Student: The target is a DUF3467 domain-containing protein from unclassified Elusimicrobiota: MNDENPPLQIEIDDGVARGIYTNLALLTHSETEFILDFLFIQPQTPKTKVLTRLVTSPVHAKRLMTALADNIAKYEARFGTIAAAEPSAPPRPGVYQ

The starting minibinder has 74 residues: GPPFGYSEDSEISLVLVLKSPDMPLPIYIASKGGKKDFIEKLKKRFEKEAKKYPKNAKFILEIAEAIIDYINNN

Here is the predicted structure of the unmutated complex.
């Protein structure tokens, strides 16, 4: 068997590996692309920038939604239900959240 | 290709989770009638939150205006 091609390799730069904290997402689409803008809103810093824009296909966006939902279900099975609904009272800091 | 942006016909969804001790704001908004519908829903929702959290009302309304300005200019 002749195996002369190098294997696919995936790498990540250190700056990307640190990640980006986000708390605001704006989602929209055209016929051919989904656009996901991610931002971080802070109370003491009213100036806000789009930190990253992701552009992907409708098929990929749909698959990503399903994968995220599955990962959330696994998280909730181990750690309890995420309180993502609009609360009637603020959660207490430092308790389970 | 053409630049990506927010047109009058764009359907827009917003997810915000703001973790402040004084104003936890888990907000979800989705338009069904394009950009104008999104702006109307955004204003209505953020005005409601500003009334619920009066100490932070100016900041809450500033978030809404910043988002409206962004989608109208991009």
């Amino acid at each position: 068997m002749n195996d002369e091609n190098p294997p696919l390799q995936i790498e990540i730069d250190d700056g990307v590996a640190r990640g980006i904290y986000t708390n605001l997402a704006l989602l929209t689409h055209s016929e051919t692309e989904f656009i996901l803008d991610f931002l971080f809103i802070q109370p003491q810093t009213p100036k806000t920038k789009v930190l990253t824009r992701l552009v992907t296909s409708p098929v990929h966006a749909k698959r990503l939604m399903t994968a995220l939902a599955d990962n959330i279900a696994k998280y909730e099975a181990r750690f309890g239900t995420i309180a993502a609904a609009e609360p009637s009272a603020p959660p207490r800091p430092g308790v389970y959240q | 290709g053409p630049p990506f942006g927010y047109s009058e016909d764009s359907e827009i969804s917003l997810v915000l989770v703001l973790k402040s001790p004084d104003m936890p704001l888990p907000i979800y908004i989705a338009s069904k009638g394009g950009k104008k519908d999104f702006i109307e829903k955004l204003k209505k929702r953020f005005e409601k939150e500003a009334k619920k959290y009066p100490k932070n009302a100016k900041f809450i309304l500033e978030i809404a205006e910043a988002i409206i300005d962004y989608i109208n200019n991009n």

Where do they meet?

Tutor: The binder's first strand pairs with the backbone of target Asn23, Ala25 and Leu27. Its second helix covers target Leu24, Leu26 and Ile41, and its opening loop reaches target Ile35 and Val55. All structures and outcomes here are computed predictions, not measurements.

Student: What does the first mutation, I12N, do?

Tutor: Binder Ile12, in the loop before the first strand, only grazes target Leu27 and Thr28. The variant ranks far lower, with no reliable placement on the target. Such faint contacts don't explain the drop.

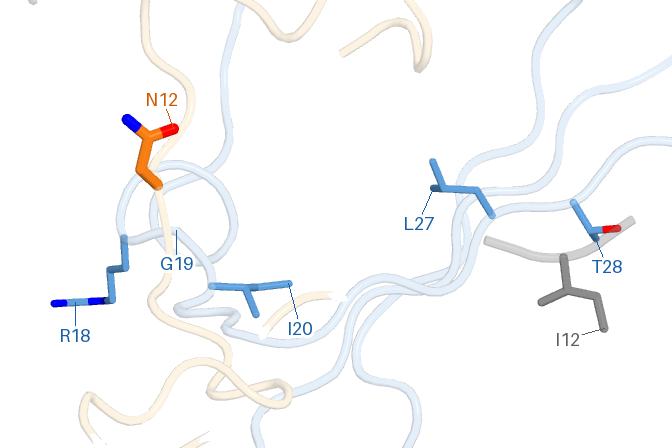
I12N overlaid on the earlier pose near target Leu27 and Thr28, with the old side chain gray, the new one orange and target residues blue. Only one of the repeated predictions is pictured each time, with dashes for its possible hydrogen bonds; the text follows the consensus of the predictions, so the two can differ.

Student: And R45N?

Tutor: Arg45, on the binder's first helix, forms a salt bridge with target Glu86. The ranking hardly moves. Asn45 makes no lasting contact, so the bridge seems dispensable.

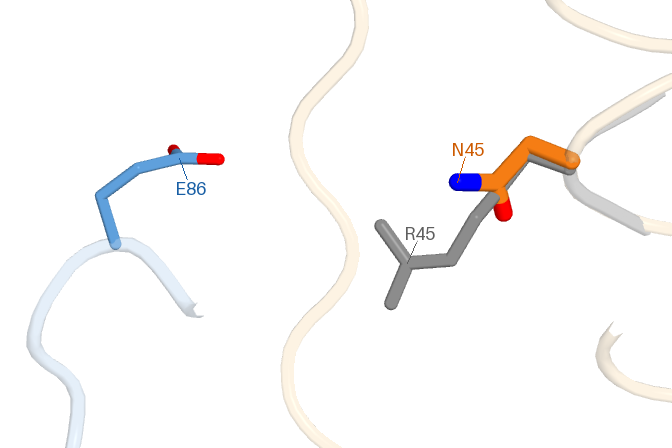
R45N beside target Glu86.

Student: What about I63L?

Tutor: Ile63, on the binder's second helix, rests against target Ile41. This design ranks higher and becomes the parent sequence. Leu63 keeps that contact, binder Leu18 and Met23 now reach target Pro43, and binder Ile67 eases off target Leu24. Moving the side chain's branch may let the surfaces settle together better.

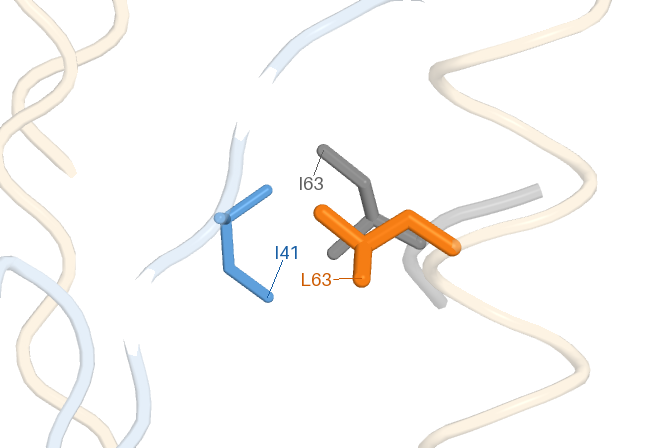
I63L beside target Ile41.

Student: How does V17N fare?

Tutor: Binder Val17, in the first strand, shares a backbone hydrogen bond with target Asn23. Binding is about as likely as before, by the model, and the parent sequence stays. Asn17 keeps the bond, which needs no particular side chain.

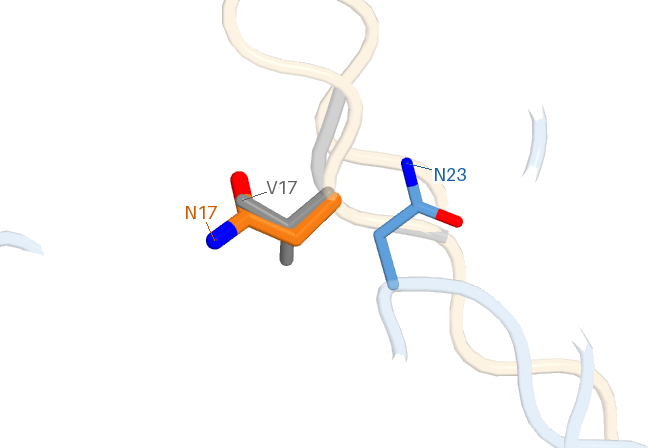
V17N beside target Asn23.

Student: And S13N with F38N?

Tutor: Binder Ser13 pairs with the backbone of target Leu27, while Phe38, on the binder's first helix, brushes target Leu26. The pair ranks far lower, and no dependable complex emerges. Asparagine might disturb the strand or remove hydrophobic support for the fold; this step cannot separate the two.

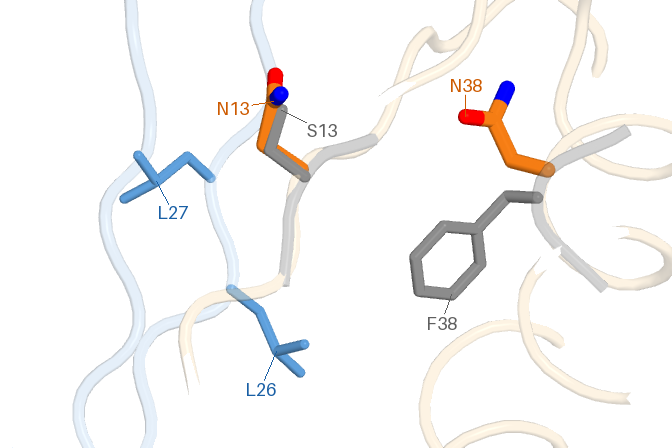
S13N and F38N with target Leu26 and Leu27.

Student: What comes of F4Y with P24K?

Tutor: Binder Phe4, in the opening loop, lies against target Ile35 and Val55 and makes a backbone hydrogen bond to target Arg53. Pro24, in the binder's second strand, has no stable contact. The result is more likely to bind, by the model, and both mutations join the parent sequence. Tyr4 keeps those contacts and adds target Glu33, binder Leu18 gains target Ile41, and Lys24 finds no steady partner. The hydroxyl may suit the patch's polar rim, but neither mutation is tested alone.

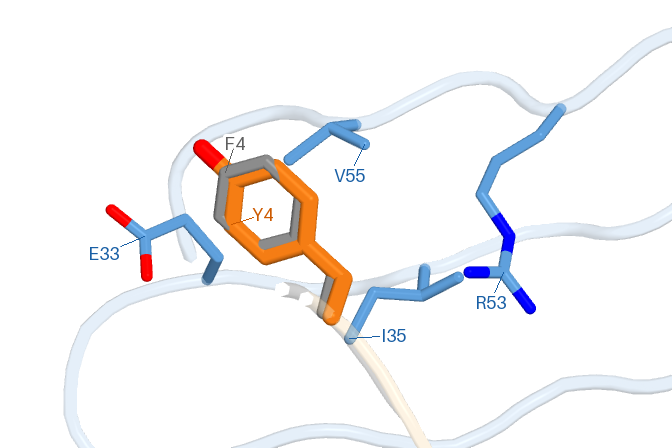
F4Y among target Glu33, Ile35, Arg53 and Val55.

Student: What about Y6L, V15Y, V17L and I67L together?

Tutor: Binder Tyr6, in the opening loop, touches target Thr28 and hydrogen-bonds to target Asp37. Binder Val15 and Val17 pair with target Ala25 and Asn23, and binder Ile67 skims target Leu24 and Leu26. This combination ranks far lower. Strand pairing survives and some packing is added, including Tyr15 on target Ala25 and Leu67 on target Leu24. However, Leu6 cannot hydrogen-bond to target Asp37, and binder Tyr70 stops packing there. That loss is a plausible cause, though any of the four could contribute.

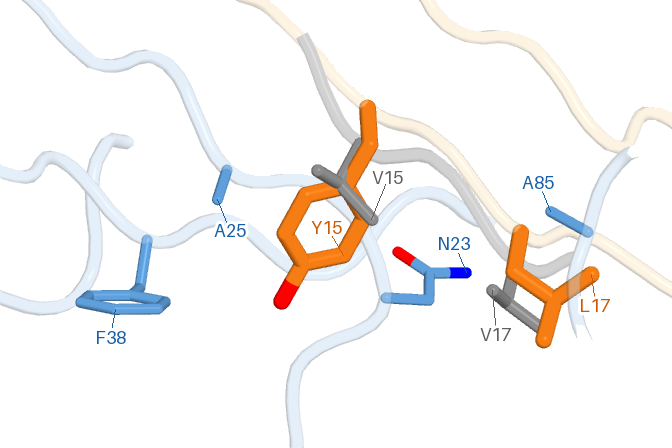
V15Y and V17L with target Asn23, Ala25, Phe38 and Ala85.

Student: And Y4W with L16F?

Tutor: Binder Tyr4 covers target Glu33, Ile35 and Val55, while Leu16, in the binder's first strand, sits against target Asn23 and Leu24. The variant ranks about level and is not kept. Trp4 holds the same contacts, and Phe16 gains target Ile41 as binder Leu18 loses it. The extra bulk seems merely to trade contacts.

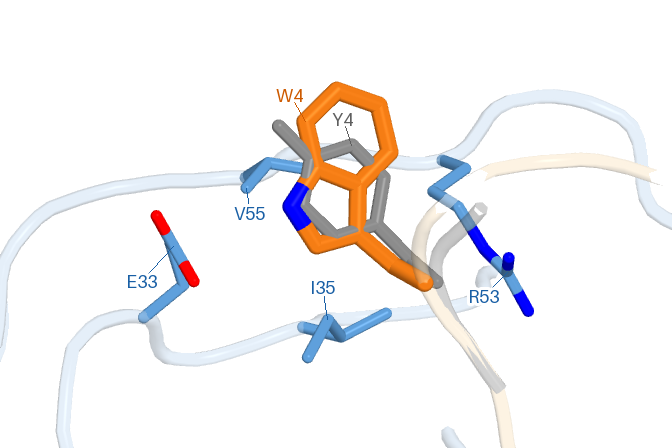
Y4W among target Glu33, Ile35, Arg53 and Val55.

Student: What do Y6N and I12L do?

Tutor: Binder Tyr6 engages target Thr28 and Asp37, and binder Ile12 lightly meets target Leu27 and Thr28. The model makes binding less likely. Leu12 packs against target Thr28, but Asn6 holds nothing steadily, binder Tyr4 loses target Arg53 and Val55, and binder Tyr70 no longer packs against target Asp37. Asparagine may be too short to anchor the loop, although I12L could share the blame.

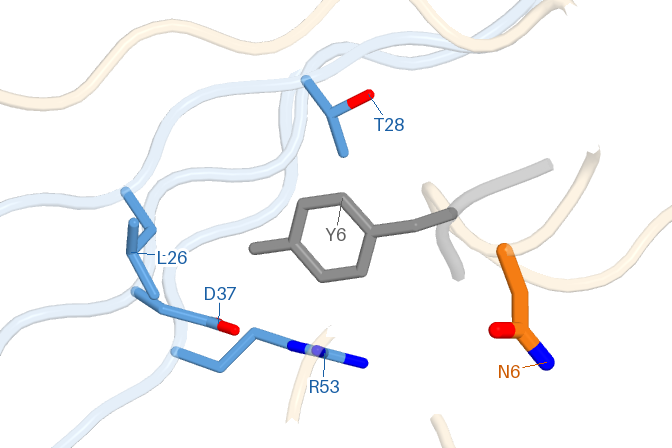
Y6N with target Leu26, Thr28, Asp37 and Arg53.

Student: What about Y4S alone?

Tutor: It removes the binder's ring from target Glu33, Ile35 and Val55. The rank is essentially unchanged, and the parent sequence keeps Tyr4. Ser4 only grazes target Ile35, so this aromatic packing appears optional, which cautions against crediting it for the earlier gain.

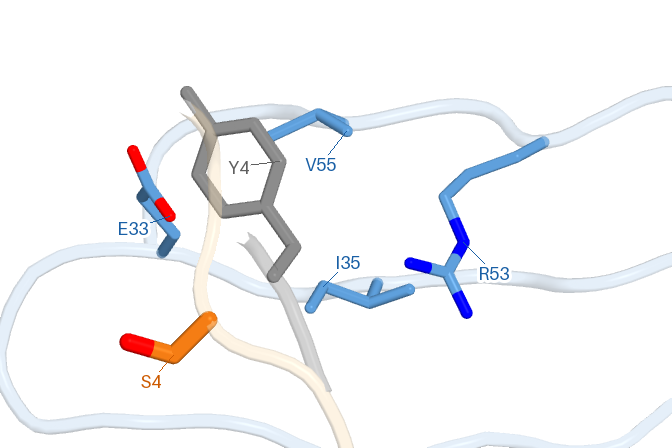
Y4S among target Glu33, Ile35, Arg53 and Val55.

Student: And L16N?

Tutor: Binder Leu16 lies against target Asn23 and Leu24. This design is far less likely to bind, by the model. Asn16 still touches target Leu24, and binder Val17 now packs against target Asn23, but a polar amide is probably a poor substitute on this hydrophobic surface.

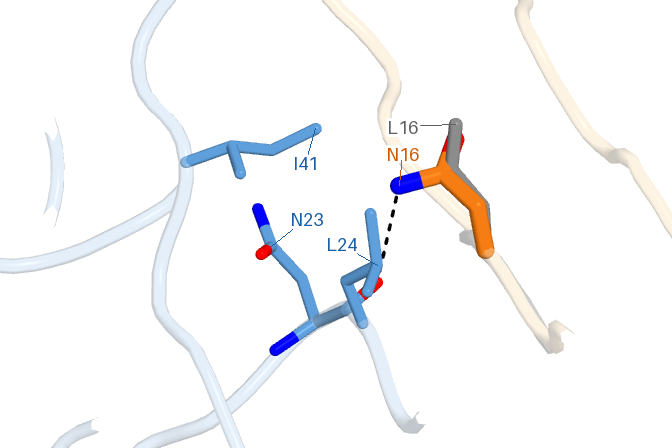
L16N with target Asn23, Leu24 and Ile41.

Student: How does L63V compare?

Tutor: Binder Leu63 contacts target Ile41. The variant ranks about the same, so leucine stays. Val63 keeps the contact, while binder Leu16 gains it and binder Phe59 loses it. Valine branches like isoleucine, so branching alone cannot explain leucine's earlier advantage.

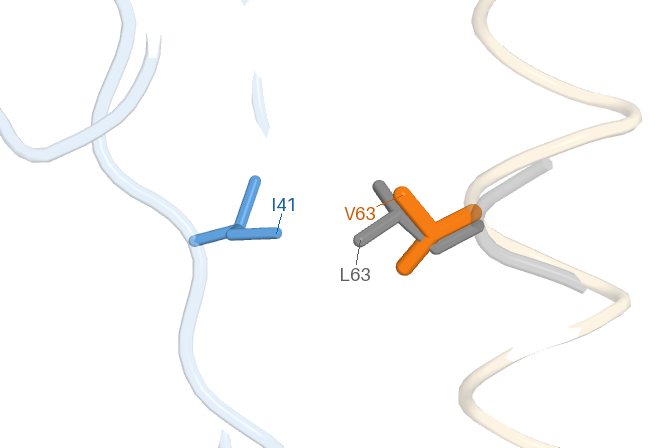
L63V beside target Ile41.

Student: What follows from S10P with I12V?

Tutor: Both binder loop residues brush target Thr28, and Ile12 also skims target Leu27. The pair ranks lower. Pro10 and Val12 touch just as lightly, but binder Tyr4 loses target Glu33 and Ile35. Either mutation might reshape the loop.

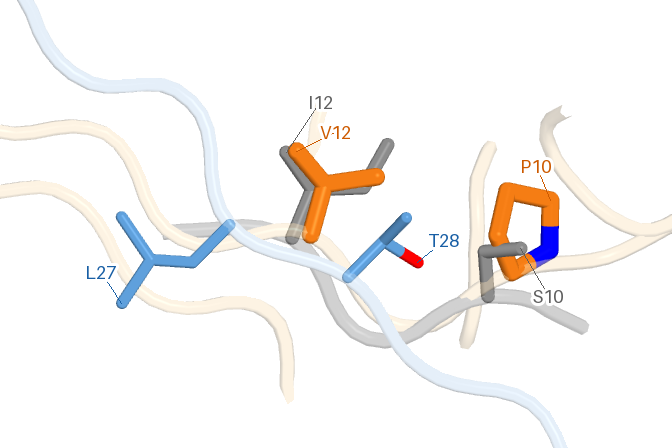
I12V and S10P near target Leu27 and Thr28.

Student: And V17A with I27A?

Tutor: Binder Val17 pairs with target Asn23, while Ile27, in the binder's second strand, has no consistent target contact. This step ranks far lower. Ala17 keeps the backbone bond, and contacts appear at target His29 and Pro43, but binder Leu16 and Tyr70 lose packing on target Asn23 and Asp37, respectively. Since position 17 tolerates asparagine, I27A may be weakening the binder's core, though it isn't isolated.

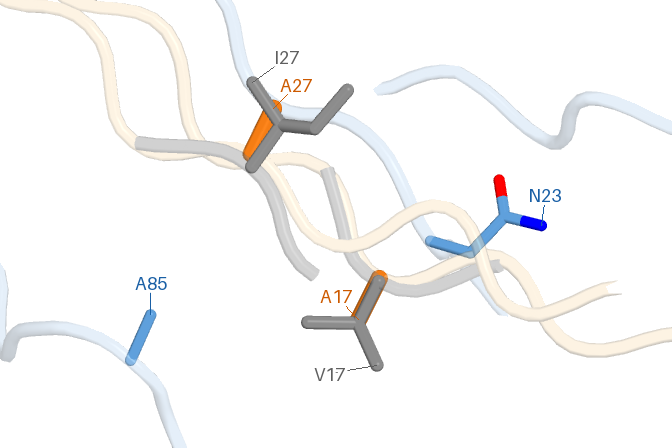
V17A and I27A with target Asn23 and Ala85.

Student: What about I12N with V17Q?

Tutor: Binder Ile12 sits at the edge of target Leu27 and Thr28, and binder Val17 bonds to target Asn23. By the model, the variant is less likely to bind. Gln17 preserves the pairing, and Asn12 hydrogen-bonds to target Thr28, but binder Glu11 loses its backbone bond there. Together with the first step, this suggests Ile12 helps shape the loop.

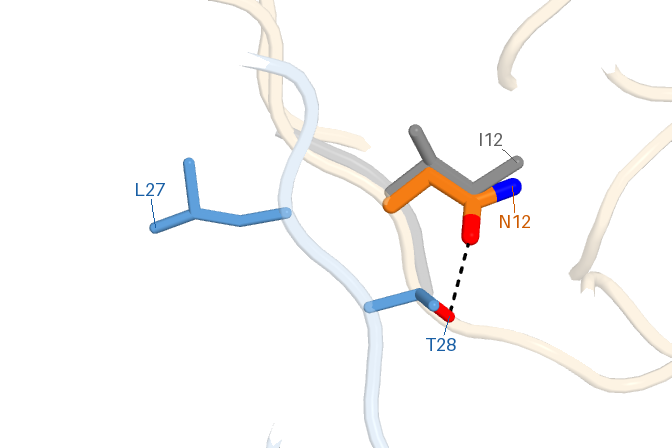
I12N near target Leu27 and Thr28.

Student: And E11P, S13T, V17D and P26K?

Tutor: Binder Glu11, Ser13 and Val17 make backbone hydrogen bonds to target Thr28, Leu27 and Asn23, respectively. Pro26, in the binder's second strand, grazes target Ala85. The combination ranks higher and becomes the parent sequence.

Those bonds persist, while Pro11 packs against target His29, Thr13 against target Leu27 and Lys26 against target Ala85. Asp17 adds hydrogen bonding to target Asn23, binder Ser10 bonds to the backbone of target His29, and binder Leu16 reaches target Ile41. Proline may stiffen the loop and threonine favors strands, but no single mutation can take the credit.

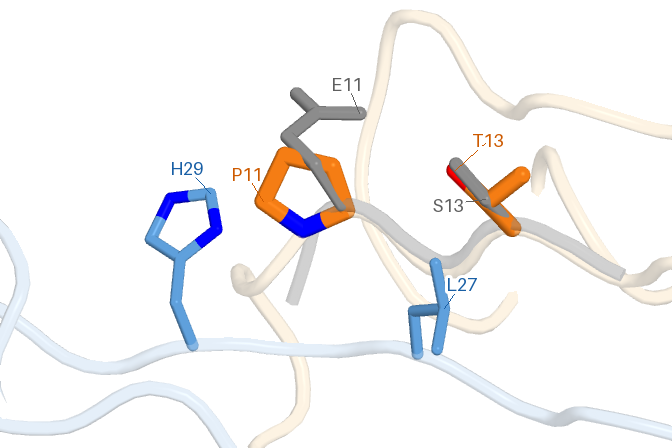
E11P and S13T with target Leu27 and His29.

Student: Which design is best overall?

Tutor: That last one, carrying F4Y, E11P, S13T, V17D, P24K, P26K and I63L. It ranks far higher than the start, with a confidently predicted interface.

Its sequence is: GPPYGYSEDSPITLVLDLKSPDMKLKIYIASKGGKKDFIEKLKKRFEKEAKKYPKNAKFILELAEAIIDYINNN

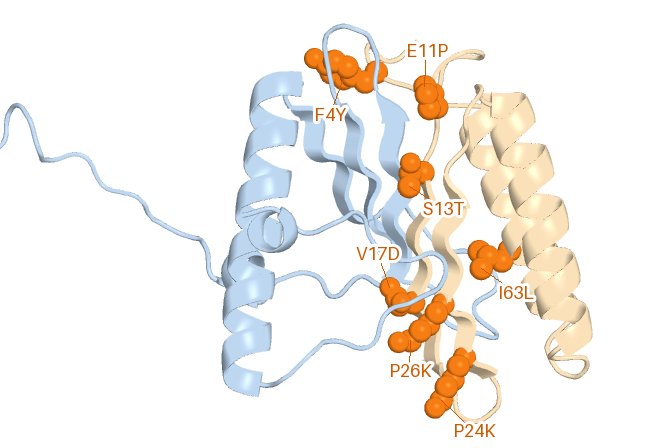
The final complex, with the target pale blue, the binder pale orange and side chains that differ from the start as orange spheres.

Student: So what does this target want from a binder?

Tutor: The predictions favor a strand whose positions 13, 15 and 17 pair with target Leu27, Ala25 and Asn23, with polar side chains acceptable at 17. They favor hydrophobic cover over target Leu24, Leu26, Ile41 and Pro43. The clearest case is binder position 16, where leucine or apparently phenylalanine serves; leucine or valine suits 63. Binder Leu14, Leu18 and Phe59 complete that cover but are never varied.

Around target Asp37, the favored designs keep binder Tyr6 and Tyr70, which offer both rings and hydroxyls, though Tyr6 changes only in combinations and Tyr70 is untested. The binder's ring at 4 and salt bridge at 45 look optional. Avoid asparagine at binder positions 12 and 16 and, more tentatively, shrinking binder Tyr6, Ile27 or Phe38: even residues that scarcely meet the target may hold the interface in shape.